# Redesigning a minibinder against FliW

Target, flagellar assembly factor FliW from Bacillaceae: MNITSKFLGEVEIKEEQIIHFPNGLPGFEDEKQFVILPLEENSPFAVLQSTENSHVGFVVVYPFAFHPNYAFDLPEEEIAKLEVESPKDCLTFAIMTLKEPFTDSTINLKAPIIVNVKAKCGKQLILHDTDYPIRFPLSESIGKGE

Starting binder: NNDSESEFEKRLKIYRKAFKILKKIVKILREEYSEEEVREIAFGMVDQVPGPYKYVLEQILIMLLQ

A model of the two together, with the target as the first chain:
């Protein structure tokens, strides 16, 4: 099937690529079907795109690419809601705020998006018990900034 | 901004290289094995990688195997 993205134009997707967000996303609770579209080949950057609304999409990143020690515990209630049988079925994304220049862009490590690729469902979580920032710059040095 | 761009570009380069290597490994394994066997072999290889690099590789592998 073909969908339209304000970031990528027309894109052909397969039905099995669709990820269901039962509660949508904060501020976009009525958008319940998304697809993850790479921005470029072999890159940690992607678009989380509504399949039904071309104007609703979020630039996201695999946060481990820029914060390799990023880690959090998924509460048992969230494991059940996401139907997680193994952590090896789950992808983690961080929403980006784009800046000029691009290296000044920030990623939201406080509220990751968790996707169970086996169950085809996802949710944005808030990591209340962590000190991860809402705005972590891509240019930020890990292990050098002492 | 040398330190910031150098660190950003270094991490992006490492990610892209890891992605290309895993993509090639998965492609080769798919020529000989079922999807279930490919998953078991590939995760078995990644499980032996120490430290935080294991998690980066796991995320790439999950993406490649879906």
């Amino acid at each position: 099937m073909n969908i339209t993205s304000k970031f990528l134009g027309e894109v052909e997707i397969k039905e099995e690529q669709i990820i269901h967000f039962p509660n949508g996303l904060p501020g976009f609770e009525d958008e319940k079907q998304f697809v993850i579209l790479p921005l470029e080949e072999n890159s940690p950057f992607a678009v989380l795109q509504s399949t039904e609304n071309s104007h609703v999409g979020f630039v996201v990143v695999y946060p481990f690419a820029f914060h390799p020690n990023y880690a959090f515990d998924l509460p048992e209630e969230e494991i059940a809601k996401l139907e997680v049988e193994s952590p090896k079925d789950c992808l983690t994304f961080a929403i980006m705020t784009l800046k000029e220049p691009f290296t000044d862009s920030t990623i939201n490590l406080k509220a990751p998006i968790i996707v169970n690729v086996k169950a085809k469902c996802g949710k944005q979580l808030i990591l209340h018990d962590t000190d991860y920032p809402i705005r972590f710059p891509l240019s930020e040095s890990i292990g050098k900034g002492e | 901004n040398n330190d910031s761009e150098s660190e950003f570009e270094k991490r992006l380069k490492i990610y892209r290289k890891a992605f290309k290597i895993l993509k090639k490994i998965v492609k080769i394994l798919r020529e000989e094995y079922s999807e279930e066997e490919v998953r078991e072999i590939a995760f078995g290889m990644v499980d032996q990688v120490p430290g935080p690099y294991k998690y980066v590789l796991e995320q790439i592998l999950i993406m490649l195997l879906q």

The binder's first helix lies along the target's Glu40–Pro44 loop and a hydrophobic patch around Phe66 and Phe102. Its second helix meets target Lys88 and Asp89, and its third covers Phe64 and the Cys90–Thr92 strand. All structures and binding effects here are computed, not measured. Each mutant is compared with the baseline, the best design so far.

## p.Phe19His/p.Arg39Gly/p.Gln66Trp

Binder Phe19 touches target Asn42, Arg39 bonds to Lys88's backbone and Asp89, and the terminal Gln66 touches Val117. The replacements seem to leave predicted affinity intact, so the baseline stays. His19 hydrogen-bonds to Asn42 and Trp66 adds target Ile19 and Leu91, perhaps offsetting the loss of Arg39's bonds.

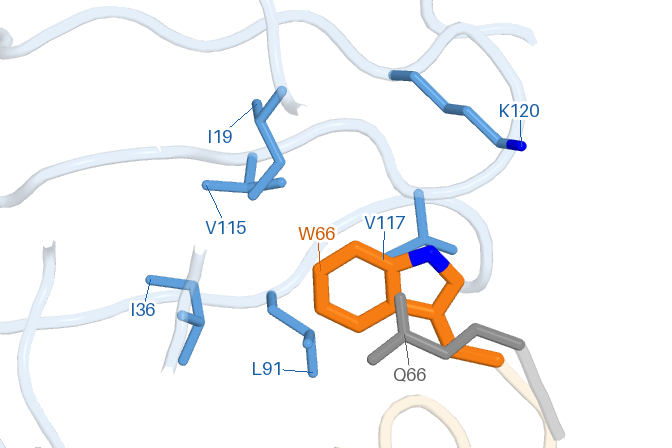
p.Gln66Trp near target Ile19, Leu91 and Val117, with the old side chain gray, the new orange and the target blue. These views use one predicted model apiece and draw its polar contacts as dashes; the discussion ignores those that don't recur across predictions.

## p.Tyr15Phe

Binder Tyr15 rests on target Ser43, Pro44 and Ala65. Replacing it is predicted to make the design bind better, and this becomes the baseline. Phe15 also reaches target Asn42 and Tyr62. Only a hydroxyl is removed, suggesting that this spot prefers a nonpolar ring.

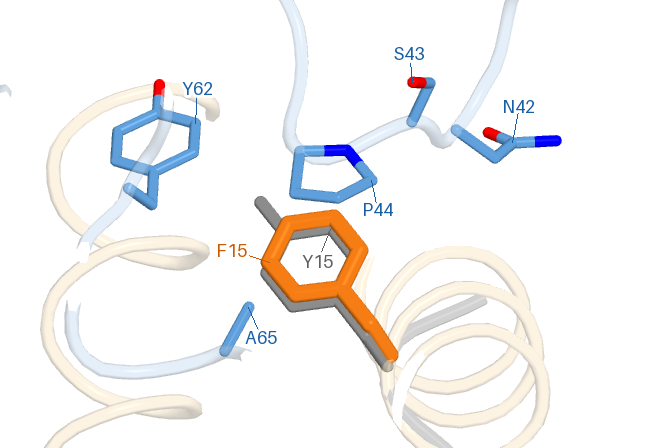
p.Tyr15Phe among target Asn42, Ser43, Pro44, Tyr62 and Ala65.

## p.Arg16Lys/p.Met63Phe

Binder Arg16 forms a salt bridge with target Glu40, and Met63 touches target Tyr62. On this prediction, the pair would make binding stronger, and both carry forward. Lys16 preserves the bridge while Phe63 settles against target Pro38. Aromatic rings pack well on proline, but either replacement could be responsible.

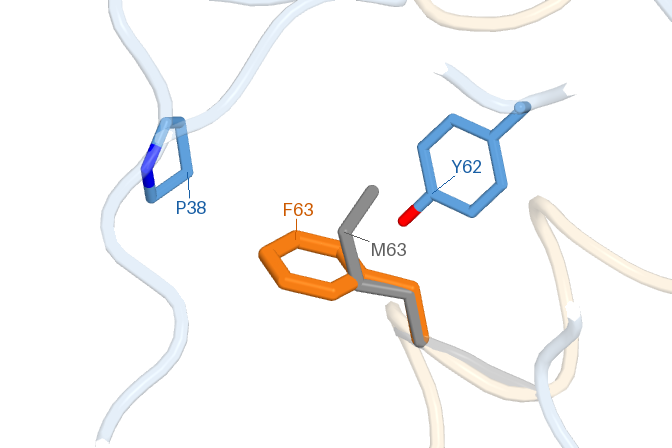
p.Met63Phe beside target Pro38 and Tyr62.

## p.Glu7Leu/p.Tyr55Asn/p.Val56Met

Binder Glu7 touches target Ser141, while Tyr55 and Val56 lie on Phe64. With these replacements, binding is expected to go up, giving a new baseline. Leu7 keeps Ser141, Asn55 hydrogen-bonds to target Tyr70's backbone, and the longer Met56 adds Ala65. Binder Arg11 also gains backbone bonds to target Phe66 and Glu140, so the benefit may be shared.

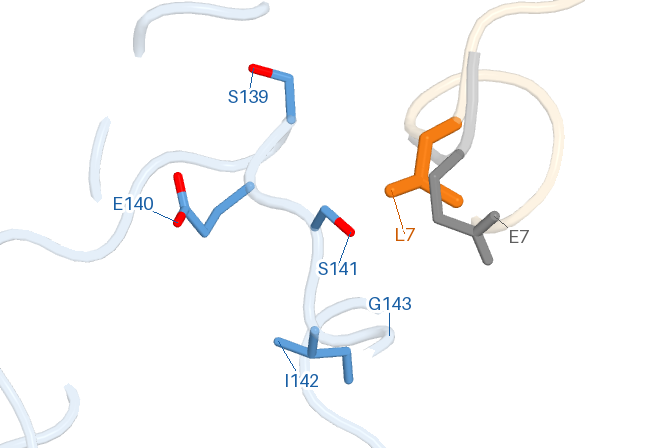
p.Glu7Leu beside target Ser139 through Gly143.

## p.Leu7Ile/p.Arg11Met/p.Phe15Leu

Binder Leu7 touches target Ser141, Arg11 holds those backbone bonds, and Phe15 sits between Pro44 and Tyr62. The prediction is a probable impairment, and a large one. Ile7 shifts to target Ile142, Met11 cannot make arginine's hydrogen bonds, and Leu15 loses Ser43 and Tyr62. Either loss could matter.

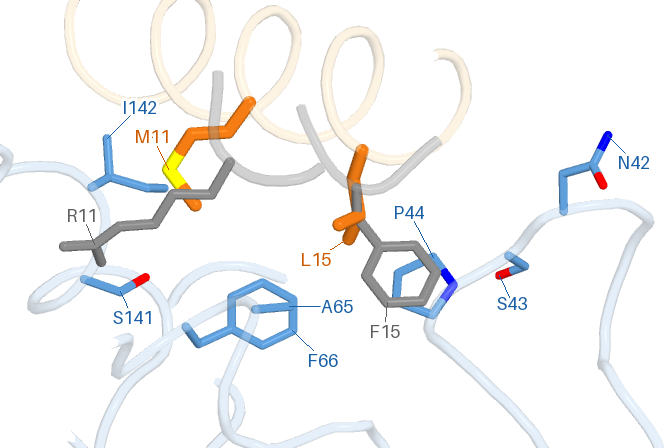
p.Arg11Met/p.Phe15Leu near target Pro44, Ala65, Phe66 and Ile142.

## p.Phe8Tyr/p.Lys20Arg/p.Ile28Glu

Binder Phe8 fills the patch of target Phe45, Phe66, Phe102, Thr103 and Leu138. Lys20 touches Asn42, and Ile28 has no lasting target contact. These changes do not appreciably alter predicted affinity and are dropped. Tyr8 retains every partner except Phe45, suggesting some tolerance there. Arg20 only grazes Asn42, and Glu28 stays off the interface.

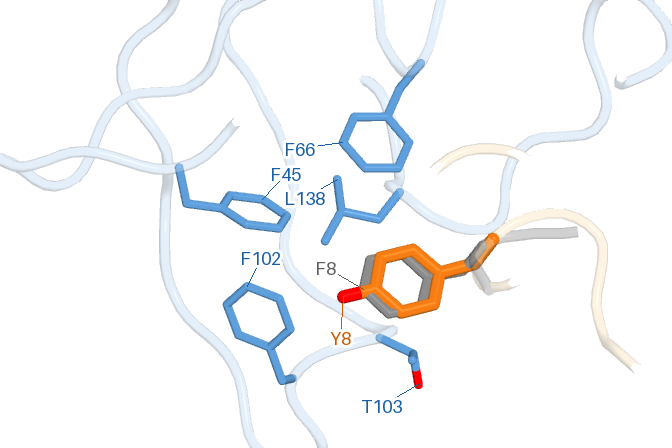
p.Phe8Tyr against target Phe45, Phe66, Phe102, Thr103 and Leu138.

## p.Phe43Tyr/p.Gln59Trp

Binder Phe43 leans on target Lys88. Gln59 packs against target Tyr62, Phe64 and Leu91 and hydrogen-bonds to the backbone of Cys90 and Thr92. The pair seems to diminish predicted affinity sharply, leaving no reliable binding arrangement. Bulky tryptophan probably cannot reproduce glutamine's pairing with the strand, though Tyr43 may contribute.

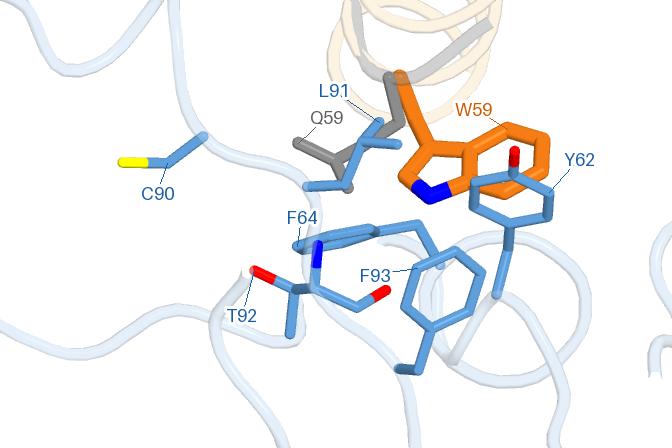
p.Gln59Trp, overlaid on the earlier design's pose, near target Phe64 and Cys90–Thr92.

## p.Phe8Glu/p.Phe63Asp

Binder Phe8 occupies the hydrophobic patch, and Phe63 touches target Pro38 and Leu91. This mutant is predicted to bind much worse and cannot be placed with confidence. Both replacements bring negative charge to nonpolar surfaces, where shedding water is likely to be costly.

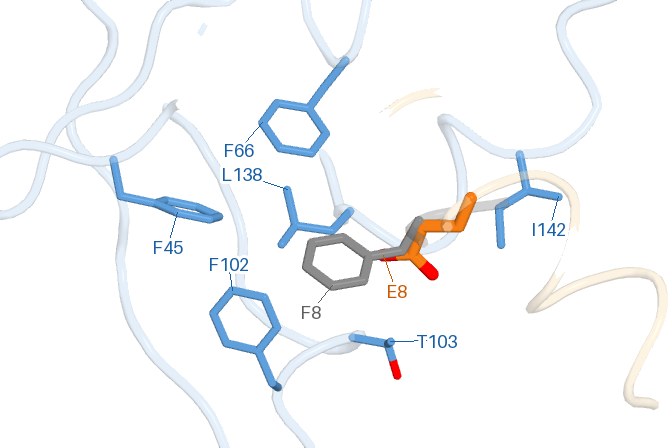
p.Phe8Glu near target Phe45, Phe66, Phe102 and Leu138.

## p.Phe19His/p.Gln66Gly

Binder Phe19 touches target Asn42, and Gln66 touches Val117. On this prediction, the pair would make binding weaker. His19 again bonds to Asn42, while Gly66 trades Val117 packing for a backbone bond to target Lys120. Since His19 also appears in a neutral mutant, the missing terminal side chain is the likelier cause.

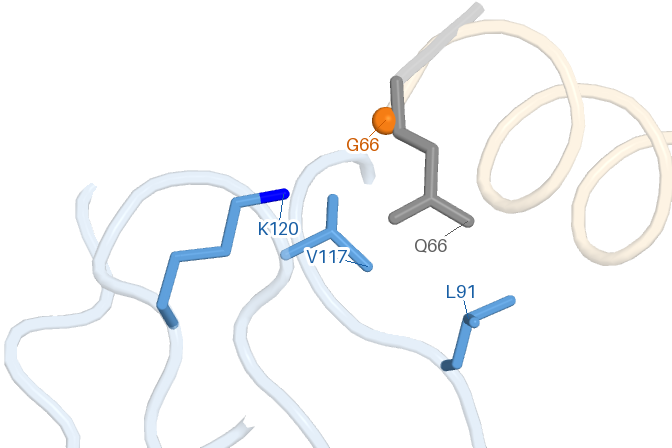
p.Gln66Gly near target Leu91, Val117 and Lys120.

## p.Phe15Leu/p.Phe19Tyr/p.Phe63Tyr

These binder rings contact the target around Pro44, Asn42 and Leu91, respectively. If all are replaced, binding is expected to fall steeply. No dependable complex emerges. Leu15 features in another large decline, which casts suspicion on it without clearing the two tyrosines.

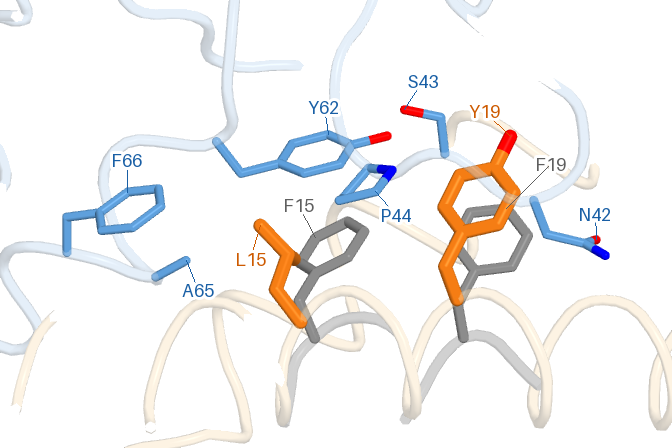
p.Phe15Leu/p.Phe19Tyr near target Asn42, Pro44, Tyr62 and Ala65.

## p.Arg11Phe/p.Phe43Tyr/p.Ile62Thr

Binder Arg11 bonds to the target backbone, Phe43 touches Lys88, and Ile62 packs on Lys88 through Leu91 and Val117. A severe impairment is predicted. The binder docks differently: Phe11 meets target Leu39, Phe45, Leu98 and Phe102, Tyr43 grazes Lys144, and Thr62 loses steady contact. Anchors on all three helices change, which may explain the shift.

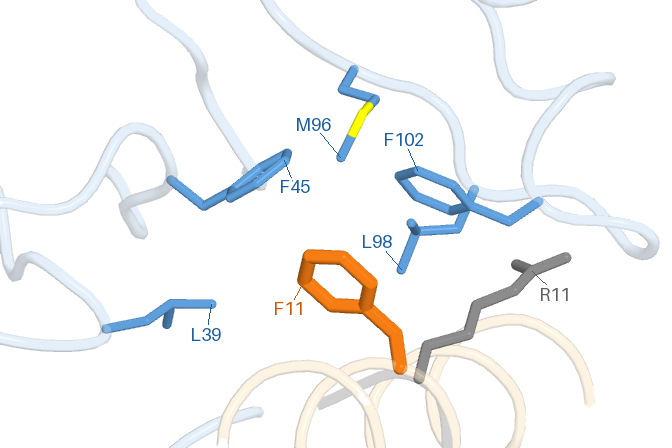
p.Arg11Phe, with the old binder overlaid on the new pose, near target Leu39, Phe45, Leu98 and Phe102.

## p.Phe8Leu/p.Leu12Val/p.Phe19Met

Binder Phe8 sits in the hydrophobic patch, Leu12 touches target Pro44, and Phe19 touches Asn42. These changes increase predicted affinity and form the new baseline. Leu8 gives up target Phe45, but Val12 picks up both Phe45 and Phe66, and Met19 keeps Asn42. Binder Arg11 swaps its bond to Phe66 for one to Leu138. The smaller side chains may let the helix seat better.

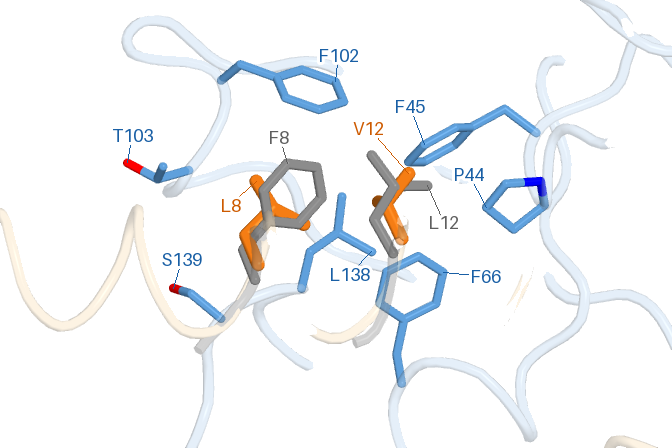
p.Phe8Leu/p.Leu12Val against target Pro44, Phe45, Phe66, Phe102 and Leu138.

## p.Val26Ile/p.Gln48Lys

Neither binder Val26 nor Gln48 consistently touches the target. The pair seems to leave predicted affinity unchanged and is not kept. The new residues also stay clear of FliW, probably explaining the indifference.

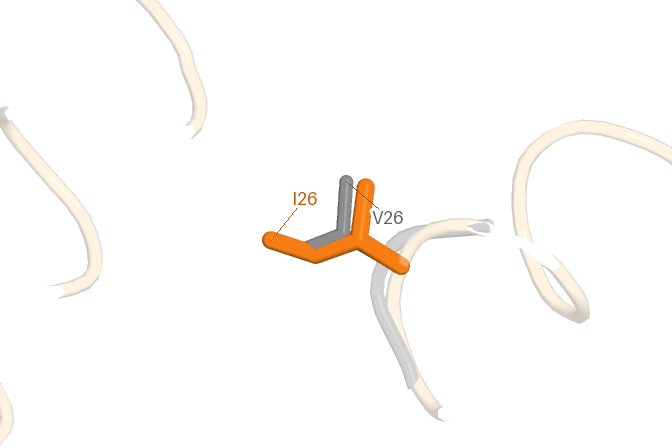
p.Val26Ile, with no target residue close enough to draw.

## p.Leu7Gln/p.Met56Glu/p.Phe63Leu

Binder Leu7 skims target Ser139–Ser141, Met56 covers Phe64 and Ala65, and Phe63 touches Leu91. This mutant is predicted to bind worse. Gln7 meets target Ile142 and Leu63 keeps Leu91, but Glu56 loses Phe64 and binder Arg11 loses both backbone bonds. A charge plausibly suits Phe64 less than valine or methionine does.

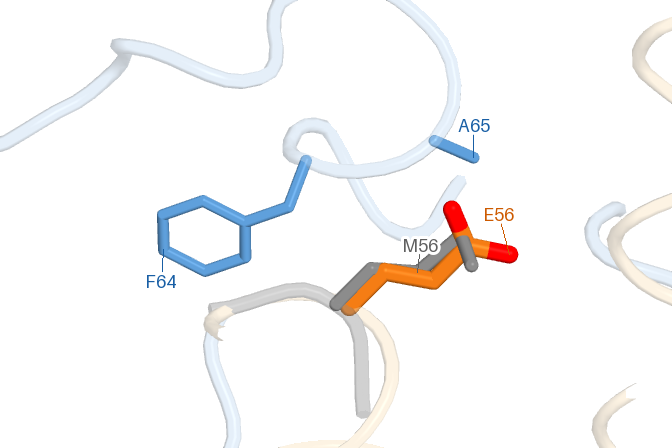
p.Met56Glu beside target Phe64 and Ala65.

## p.Phe15Tyr/p.Ile62Leu/p.Phe63Tyr

Binder Phe15 lies against target Pro44 and Tyr62, Ile62 spans Lys88–Leu91 and Val117, and Phe63 touches Leu91. On this prediction, the replacements would make binding far weaker. Tyr15 and Leu62 keep their partners, while Tyr63 only brushes the target. Contacts explain little, though the added hydroxyls may be awkward to bury.

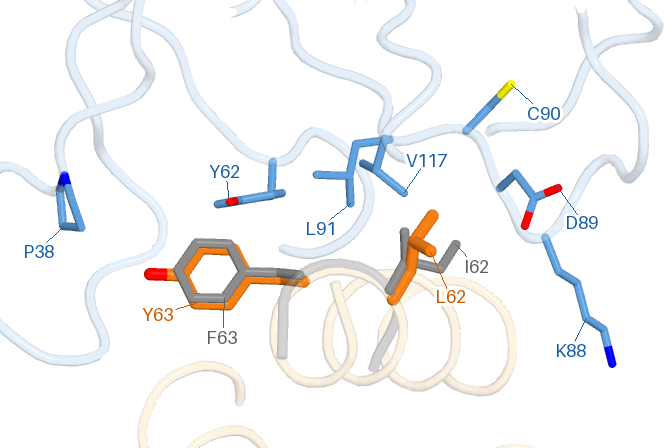
p.Ile62Leu/p.Phe63Tyr near target Pro38, Tyr62, Lys88–Leu91 and Val117.

## p.Leu7Glu/p.Leu8Phe/p.Phe15Tyr

Binder Leu7 skims target Ser141, Leu8 occupies the patch, and Phe15 lies against Pro44. With the starting residues restored, binding is expected to drop greatly. Glu7 makes little contact, Tyr15 keeps its partners and Phe8 regains target Phe45, yet binder Arg11 loses both backbone bonds. The result fits the earlier preference at position 15, although the other reversions may contribute.

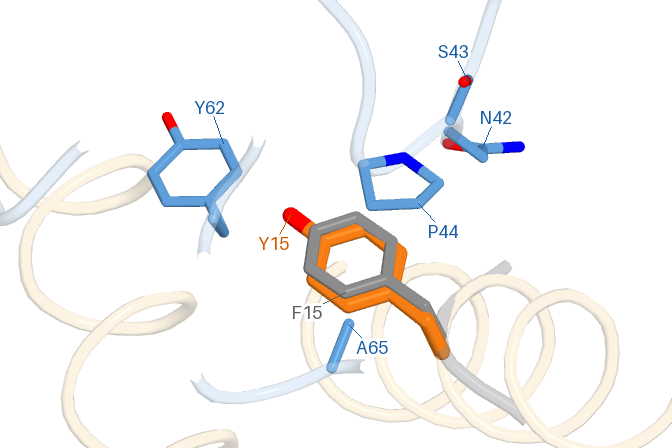
p.Phe15Tyr among target Asn42, Ser43, Pro44, Tyr62 and Ala65.

## What FliW wants from a binder

The best design carries p.Glu7Leu/p.Phe8Leu/p.Leu12Val/p.Tyr15Phe/p.Arg16Lys/p.Phe19Met/p.Tyr55Asn/p.Val56Met/p.Met63Phe. It is predicted to bind far better than the start, with a confidently modelled interface.

Final binder: NNDSESLLEKRVKIFKKAMKILKKIVKILREEYSEEEVREIAFGMVDQVPGPYKNMLEQILIFLLQ

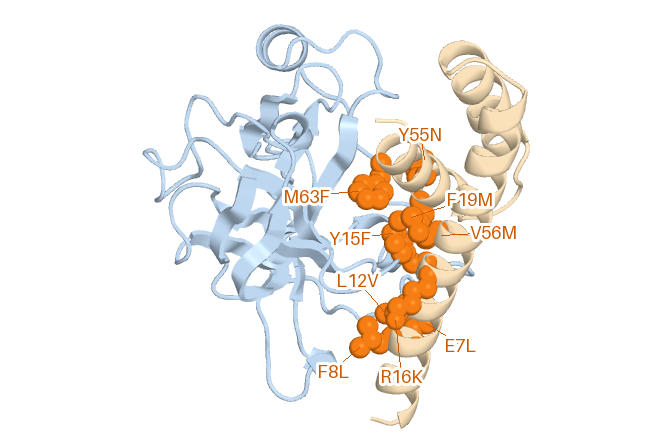
The final complex, with the target pale blue, the binder pale orange and side chains differing from the start as orange spheres.

On the binder's first helix, the predictions favor Phe15 against target Pro44 and Tyr62, the only preference shown by a lone replacement. They also favor compact hydrophobic residues at 8 and 12 for the Phe45/Phe66/Phe102 patch, Arg11 for backbone hydrogen bonds, and a positive charge at 16 opposite target Glu40.

On the third helix, they favor Gln59 for pairing with the target's Cys90–Thr92 strand, with nonpolar Met56, Ile62 and Phe63 around it. The second helix retains Arg39, Phe43 and Asp47 against target Lys88 and Asp89, although Arg39 appears replaceable in at least one combination.

The predictions argue against acidic residues at binder positions 8, 56 and 63, tyrosine at 15, 43 and 63, leucine at 15, glycine at 66, and loss of Arg11 or Gln59. Most of these warnings come from combined replacements, so individual blame remains uncertain.